# Binder chemistry at the mixed-charge face of a bacterial DUF4442 domain protein

The site treated here poses a mixed chemical problem. Greasy side chains lie among arginines and glutamates, and beside them runs a loop of small residues with exposed backbone. A binder has to cover the greasy patches, answer charges of both signs, and settle against a loop that offers few large side chains to hold. The target is a bacterial DUF4442 domain-containing protein, possibly shown as one domain of a longer chain, and the binder is a nanobody. All structures and outcomes below are computed by a prediction model; none is measured in an assay.

Target sequence: MNRLRKLFTERTRESFSLRWFGLTKIPLLSYVGISVAEVSPERMVVRIPLRRRTRNHLGSMYFGVLCVGADCAAGALAMYLIRRQPEHIALVFKDFNAGFLKRAEGEVEFCCSQGKEIADLVAQAAASDERVERQVEVIATVPSSGLEPVARFKLTLSLKKRAKPGQSGQAIAAS

Starting nanobody: QVQLQESGGGLVQPGGSLRLSCAASGTTFSSSIWGWYRQAPGKERELVASINFNGYTYYAESVEGRFTISRDNVKNTLYLQMNSLKPEDTAMYYCRDLTSDSWGQGTQVTVSS

The predicted pose of the binder on its target:
Amino acid sequence: MNRLRKLFTERTRESFSLRWFGLTKIPLLSYVGISVAEVSPERMVVRIPLRRRTRNHLGSMYFGVLCVGADCAAGALAMYLIRRQPEHIALVFKDFNAGFLKRAEGEVEFCCSQGKEIADLVAQAAASDERVERQVEVIATVPSSGLEPVARFKLTLSLKKRAKPGQSGQAIAAS
Amino acid sequence: QVQLQESGGGLVQPGGSLRLSCAASGTTFSSSIWGWYRQAPGKERELVASINFNGYTYYAESVEGRFTISRDNVKNTLYLQMNSLKPEDTAMYYCRDLTSDSWGQGTQVTVSS
Repeated sequence: MNRLRKLFTERTRESFSLRWFGLTKIPLLSYVGISVAEVSPERMVVRIPLRRRTRNHLGSMYFGVLCVGADCAAGALAMYLIRRQPEHIALVFKDFNAGFLKRAEGEVEFCCSQGKEIADLVAQAAASDERVERQVEVIATVPSSGLEPVARFKLTLSLKKRAKPGQSGQAIAAS
Repeated sequence: QVQLQESGGGLVQPGGSLRLSCAASGTTFSSSIWGWYRQAPGKERELVASINFNGYTYYAESVEGRFTISRDNVKNTLYLQMNSLKPEDTAMYYCRDLTSDSWGQGTQVTVSS
């Protein structure tokens, strides 16, 4: 009971945080209707619906929207983990590589399952003054169509400890 | 490196049952999306069933209600329970780690009277 309540509350909190961030900092996130479907120290799953706002001229999800979803899955997981420790750490993505495998003909889920690797990177960034980097992967699926990946993304997460509070929160914009 | 080993195939009569297993190593089994595929002679490989890390499942229309995908995160093993088998289910069956895009070598299922 308490474990299910805790997971439900944390999912709702992270989805609200992502939507609030979209309303105030990155309006594109609000426009595509992104939400958090799952969050834990190990993984982040975000969801984007297939609607007129997110589809291309052929009725599939527009590839730019798929890129937004991938950016958010990795970025939201990294920010979730950064917020769980006291140091102020800036996040940017150094690069972004996308492989589009199938047409996305439904609601898309974007999953980053590398929470352990990202937490280790956060710890490295917190322990030094040097910039630390790691490539992470995001997998996009359409659950209604069988969970076969429709796209794979590789993003290089780049973290650096900051000296001042209040400058955090711009990391997603740098991607 | 990911290693996937299927087992449990064989010859069975129509209406019979088989349980396929796929033992996995070299992967983060509990964090991956898993699938069973099959390839009948002269046909392309097709997805039969899949399961993600939170237990959501998908089934091809041709097997829904007859086949059940499941996973054991302690044993790092993927299963496919196949009931009410039909001659049309005759194929080579493969497990796939959809997250790493790794394939097993396959196990033959033959349904004939």

Numbering is sequential along each chain shown, not a standard antibody scheme. On the target, strands supply E38, R43, V45, E109, C111, I139, T141 and R152, while the loop from P143 to P149 supplies the rest of the main surface. The starting nanobody meets the strands mostly through CDR2 and the loop through all three CDRs, helped by framework residues Y37 and L47. It serves as the first reference; each later design is compared with the best one so far.

## The loop around L147

The design I33L, S50A changes two neighbors of the target's L147. In the reference, I33 in CDR1 rests against L147, and S50 in CDR2 touches the same leucine while its side chain hydrogen-bonds to the backbone of G146. Computed scoring of I33L with S50A against the target places the pair below the reference. Neither new side chain settles into a reliable modelled position. Alanine has no hydroxyl, so it cannot replace the serine's hydrogen bond, which may contribute; the pair does not show which swap matters more.

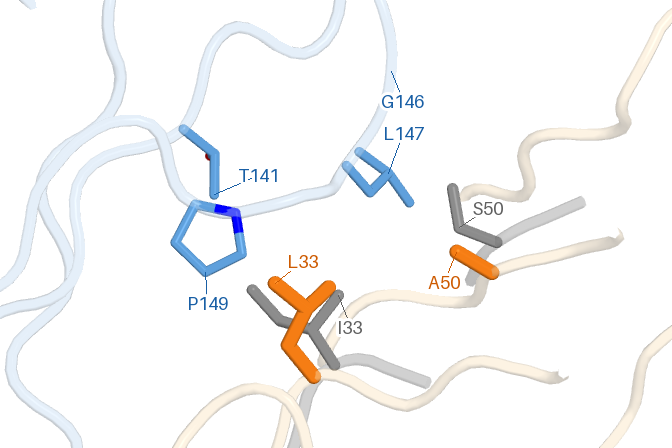
Close-up of I33L and S50A near target residues T141, G146, L147 and P149, with the old side chains gray, the new ones orange and the target's residues blue. Dashes in these pictures mark polar contacts in a single prediction; the text follows the consensus of the predictions, so the two can differ.

The design S30A, N52S returns to the starting sequence elsewhere. S30 in CDR1 comes only marginally near the target's R43, whereas N52 in CDR2 lies against L147. For S30A with N52S, the predicted affinity change is a loss. The model places neither new residue with confidence. Serine is smaller than asparagine and probably covers less of L147, though the two swaps are not separated.

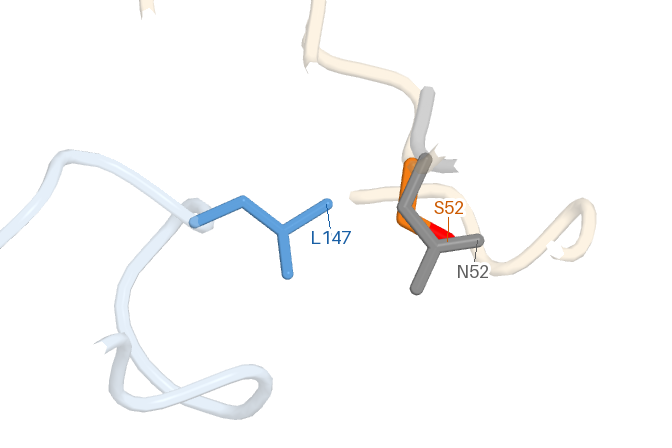
Close-up of N52S beside target residue L147.

The design S50H, N52V alters both CDR2 residues that touch L147, including the serine that bonds to the backbone of G146. If S50H and N52V are introduced together, the predicted verdict for binding is impairment. Again no dependable position emerges for either side chain. Histidine is much larger than serine and may crowd this spot, but valine changes the surface at the same time, so the cause stays open.

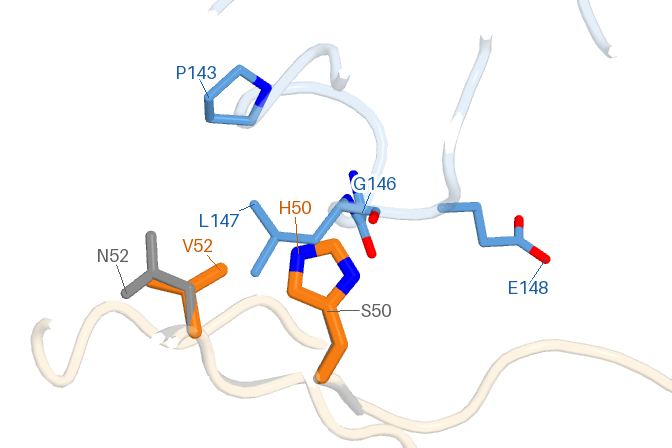
S50H and N52V laid onto the earlier design's pose, with target residues P143, G146, L147 and E148.

## The strand face from E38 to C111

F53V is a single swap in CDR2. F53 spreads over the target's E38, R43, V45 and C111, joining the greasy and charged parts of the strand face. Computed scoring of F53V against the target places it below the reference. The valine has no clear modelled placement. It is smaller and lacks the aromatic ring, so it likely covers less of this broad patch.

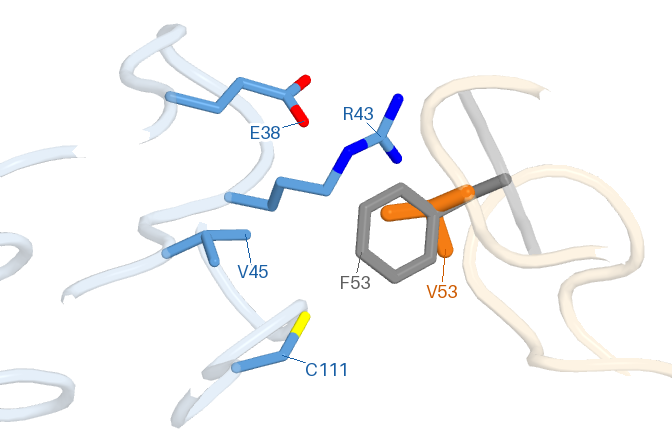
Close-up of F53V with target residues E38, R43, V45 and C111.

The design S32N, F53Y tries another side chain at the same position and adds a swap in CDR1, where S32 has no steady contact with the target. For S32N with F53Y, the predicted affinity change is a gain, and both swaps are carried forward into the new reference. Y53 keeps the contacts with E38, R43, V45 and C111 and adds a hydrogen bond to E109. A likely reason is that tyrosine retains the ring while supplying a hydroxyl that phenylalanine lacks. N32 still makes no steady contact, but its share is not tested separately.

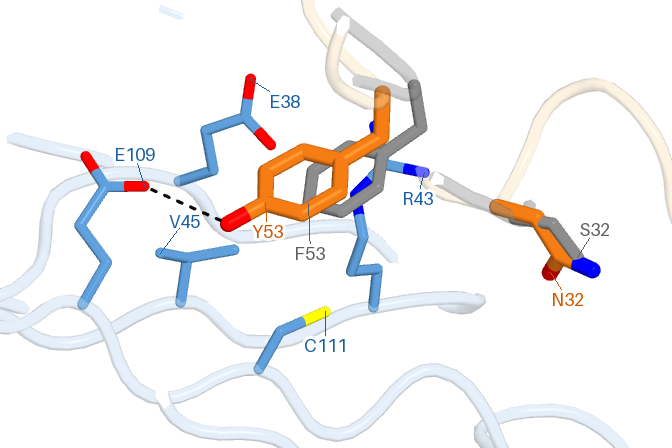
Close-up of F53Y and S32N with target residues E38, R43, V45, E109 and C111.

N54H changes the next CDR2 residue. In the reference, N54 touches the target's E38 and hydrogen-bonds to it. If N54H is introduced, the predicted verdict for binding is impairment. H54 shows the same listed contacts with E38, so they do not explain the result. Histidine's greater bulk is one possible cause.

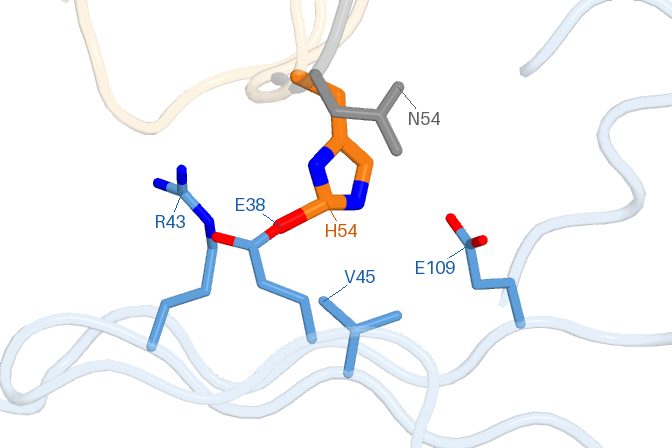
Close-up of N54H with target residues E38, R43, V45 and E109.

## The P143–P149 loop and its CDR3 edge

The design S50T, Y58T places threonine at two CDR2 positions. S50 touches L147 and bonds to the backbone of G146; Y58 lies across S144, S145 and G146. Computed scoring of S50T with Y58T against the target places the pair far below the reference. Neither threonine is confidently positioned. Y58T removes an aromatic ring that covers three small loop residues, which may account for part of the large predicted loss, although S50T cannot be excluded.

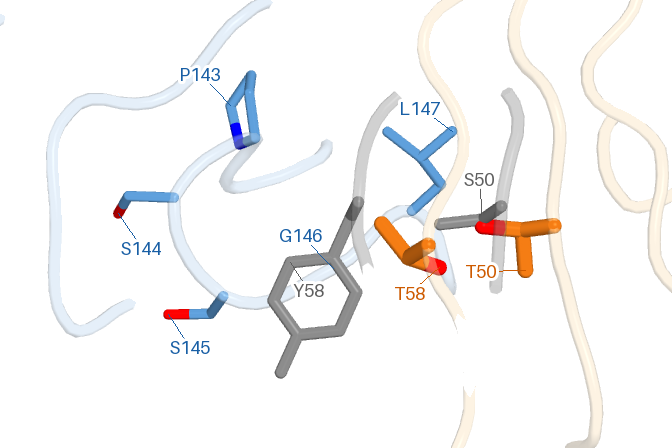
Close-up of Y58T and S50T with target residues P143, S144, S145, G146 and L147.

T57A falls between two tyrosines, Y56 and Y58, that face the loop. T57 itself has no steady contact with the target. For T57A, the predicted affinity change is a gain, and the swap joins the reference. A57 makes no steady contact either, but the side chain of neighboring Y56 now hydrogen-bonds to the backbone of P143. The effect therefore looks indirect, perhaps because the smaller alanine lets its neighbor settle differently.

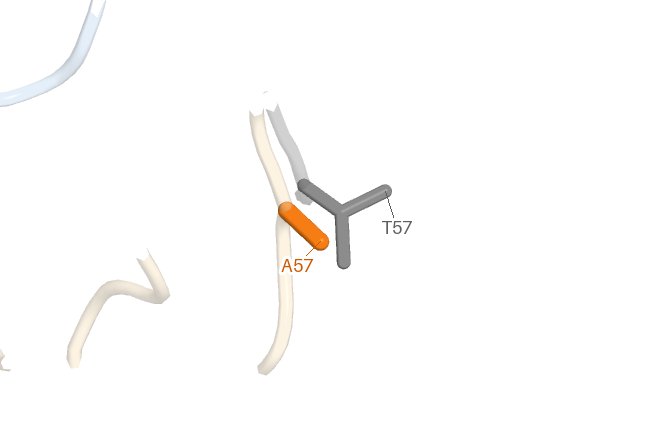
Close-up of T57A, with no target residue close enough to be drawn.

S100R moves to CDR3, where S100 has no steady contact with the target. If S100R is introduced, the predicted verdict for binding is no change, and the reference keeps S100. R100 does form a salt bridge with the target's E137, as opposite charges allow. That new contact brings no predicted benefit overall, perhaps because it is offset by costs the contacts do not show.

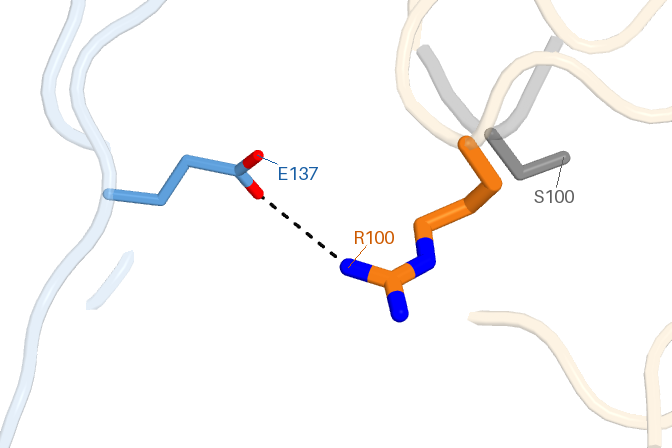
Close-up of S100R with target residue E137.

The design N52T, R96N combines a CDR2 swap with one in CDR3. N52 rests on L147, while R96, which in the starting design sits near the like-charged R152, forms a salt bridge with E148 in the current reference. Computed scoring of N52T with R96N against the target places the pair far below the reference. Neither replacement finds a trustworthy position. Asparagine carries no charge and cannot restore the salt bridge, a plausible source of loss, but N52T is present too.

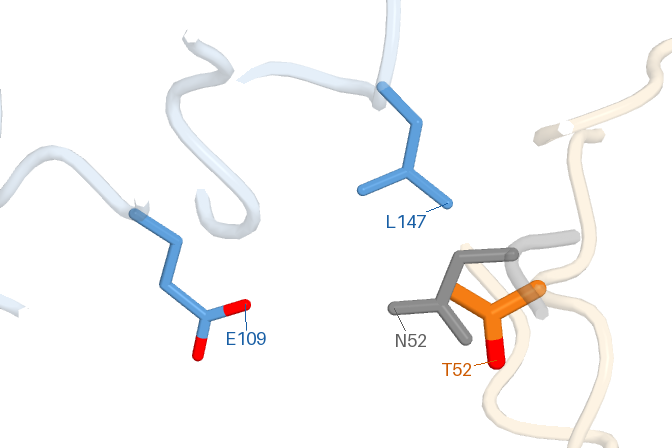
N52T laid onto the earlier design's pose, with target residues E109 and L147.

The design S50D, Y58F revisits two CDR2 positions. In this reference, S50 touches L147 and its side chain bonds to that residue's backbone; Y58 still covers S144, S145 and G146. For S50D with Y58F, the predicted affinity change is a large loss. Both new side chains lack a confident pose. Y58F keeps the ring but loses the hydroxyl, while S50D puts a negative charge next to a greasy leucine. Either could hurt, and the pair does not tell them apart.

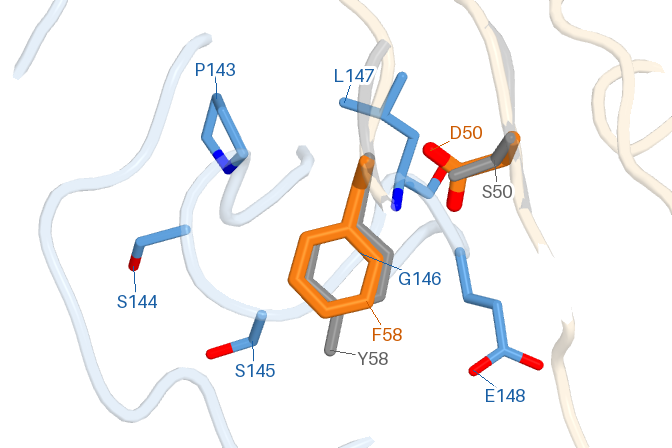
Y58F and S50D laid onto the earlier design's pose, with target residues P143, S144, S145, G146, L147 and E148.

The design S31Y, S100D joins CDR1 to CDR3. S31 only grazes the target's S113, and S100 has no steady contact. If S31Y and S100D are introduced together, the predicted verdict for binding is severe impairment. Yet Y31 gains contact with E42 and R43, plus a hydrogen bond from its backbone to R43. Elsewhere, L47 touches G146 and S50 bonds to that residue's backbone. D100 touches nothing steadily. The added contacts do not explain the loss, and the swaps are not separated.

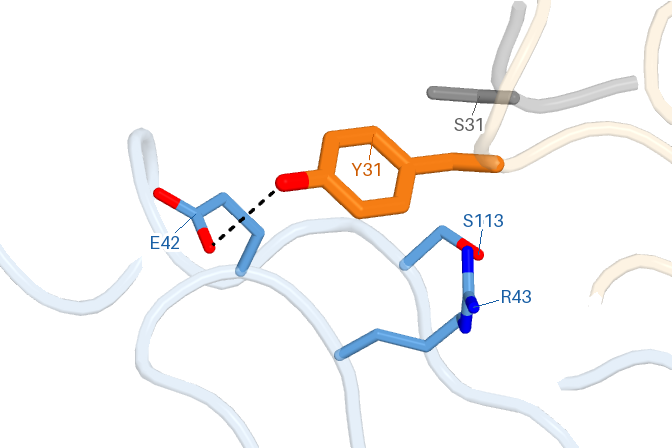
Close-up of S31Y with target residues E42, R43 and S113.

N52D tests the CDR2 position against L147 by itself. Asparagine and aspartate are close in size, but aspartate is negatively charged. Computed scoring of N52D against the target places it far below the reference. D52 has no well-defined placement. The added charge is the likely problem, since the contact here is a greasy leucine and the wider site already contains several glutamates.

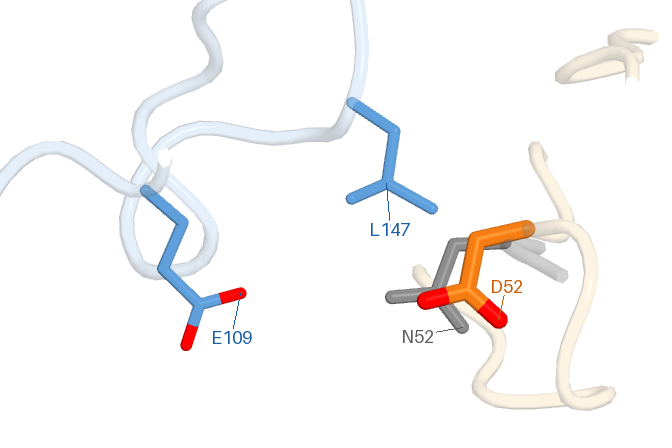
Close-up of N52D with target residues E109 and L147.

## E38 and the loop revisited

N54S returns to the CDR2 residue near E38. In the current reference, N54 makes only a marginal approach to that glutamate. For N54S, the predicted affinity change is a gain, and the swap is carried forward. S54 hydrogen-bonds to E38. Serine is small and polar, which probably lets it serve the glutamate without crowding, in keeping with the poorer prediction for bulky histidine here.

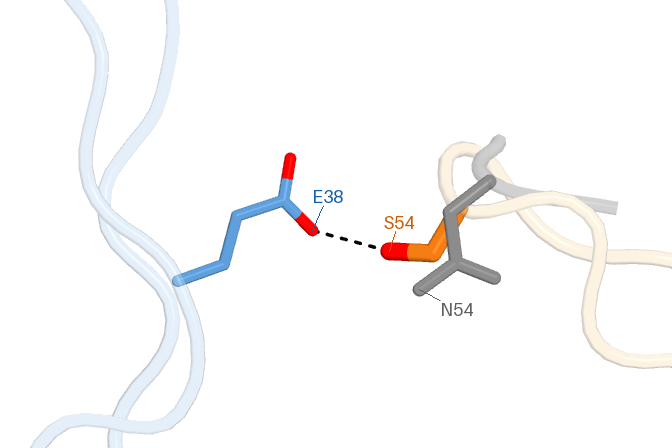
Close-up of N54S with target residue E38.

Y58R replaces the tyrosine that covers S144, S145 and G146 with a long, positively charged side chain. If Y58R is introduced, the predicted verdict for binding is severe impairment. R58 keeps contact with S145 and G146 and its side chain hydrogen-bonds to the backbone of S144, but the framework residue Y37 loses its packing against E148. Arginine lacks an aromatic ring, so a hydrogen bond probably does not make up for the tyrosine's broad surface.

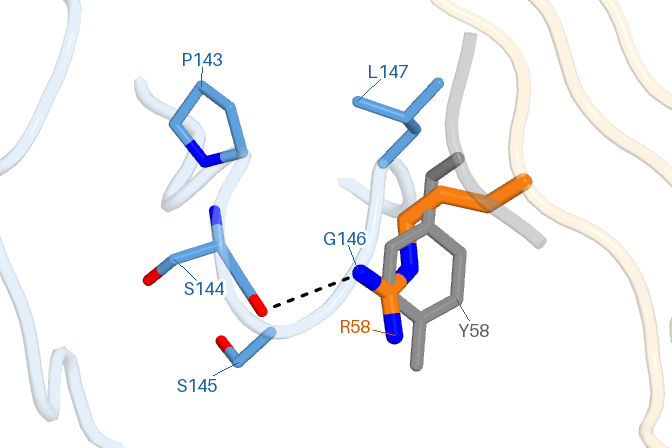
Close-up of Y58R with target residues P143, S144, S145, G146 and L147.

N52D appears once more, now in the reference that carries S54. N52 still rests against L147. Computed scoring of N52D against the target again places it far below the reference, and D52 is again left without a settled position. The same inference applies: a negative charge suits this spot poorly, and the change at position 54 does not rescue it.

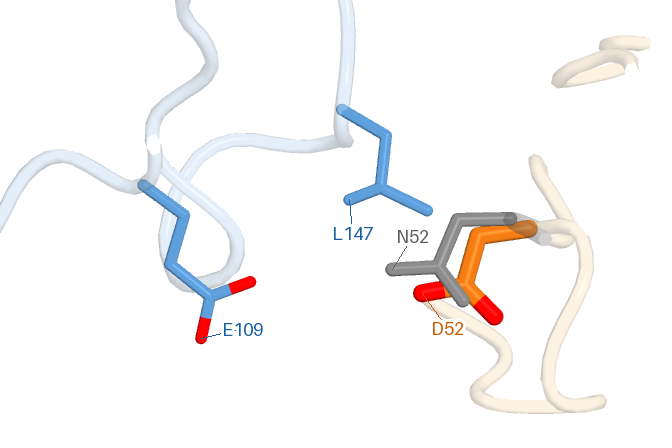
Close-up of N52D with target residues E109 and L147.

## The overall best design

The best design is the reference carrying S32N, F53Y, N54S and T57A. Its predicted binding is far better than that of the starting nanobody, although its interface is modelled with only moderate confidence.

Final nanobody: QVQLQESGGGLVQPGGSLRLSCAASGTTFSSNIWGWYRQAPGKERELVASINYSGYAYYAESVEGRFTISRDNVKNTLYLQMNSLKPEDTAMYYCRDLTSDSWGQGTQVTVSS

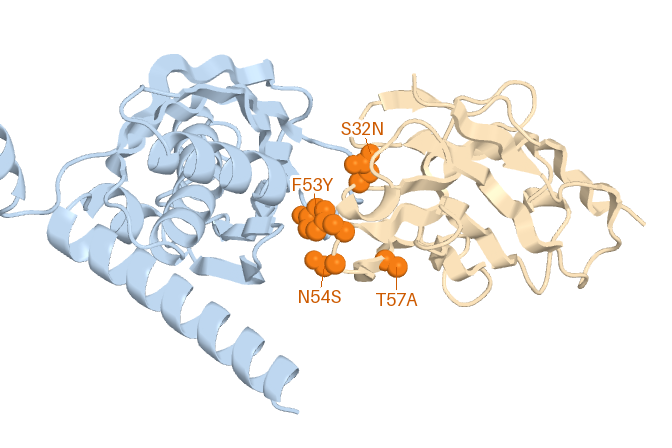
The whole final complex, with the target pale blue, the binder pale orange and the side chains that differ from the start shown as orange spheres.

## What this target wants from a binder

The predictions favor a CDR2 that reaches both the strands and the loop. At position 53 they favor an aromatic side chain with a hydroxyl: Y53 covers R43, V45 and C111 and bonds to E109, whereas valine fares worse. S32N accompanies that gain, so its own effect is unknown. At position 54, a small polar residue facing E38 is preferred to histidine.

Along the loop, Y58 is best kept. Arginine alone is predicted to be far worse, and threonine and phenylalanine also fare badly, though each comes with a change at S50. N52 is best kept against L147: aspartate alone fails twice in prediction, while serine, valine and threonine do poorly only in combinations. S50 also looks worth keeping, but no swap there is tested alone. The same caution applies to I33.

Beyond direct contacts, alanine at 57 is favored, apparently through its neighbors. In CDR3, R96 offers a positive charge to E148, and the one design that removes it does far worse, alongside N52T. The backbones of L98 and T99 bond to R152, while Y37 bonds to E148; these positions are never varied, so their importance is inferred from contacts alone.

What to avoid, on these predictions, is negative charge beside L147 and the loss of aromatic cover at 53 or 58. Nor should new contacts be trusted on their own: S100R gains a salt bridge without a predicted benefit, and S31Y with S100D gains several contacts yet is predicted to bind far less well.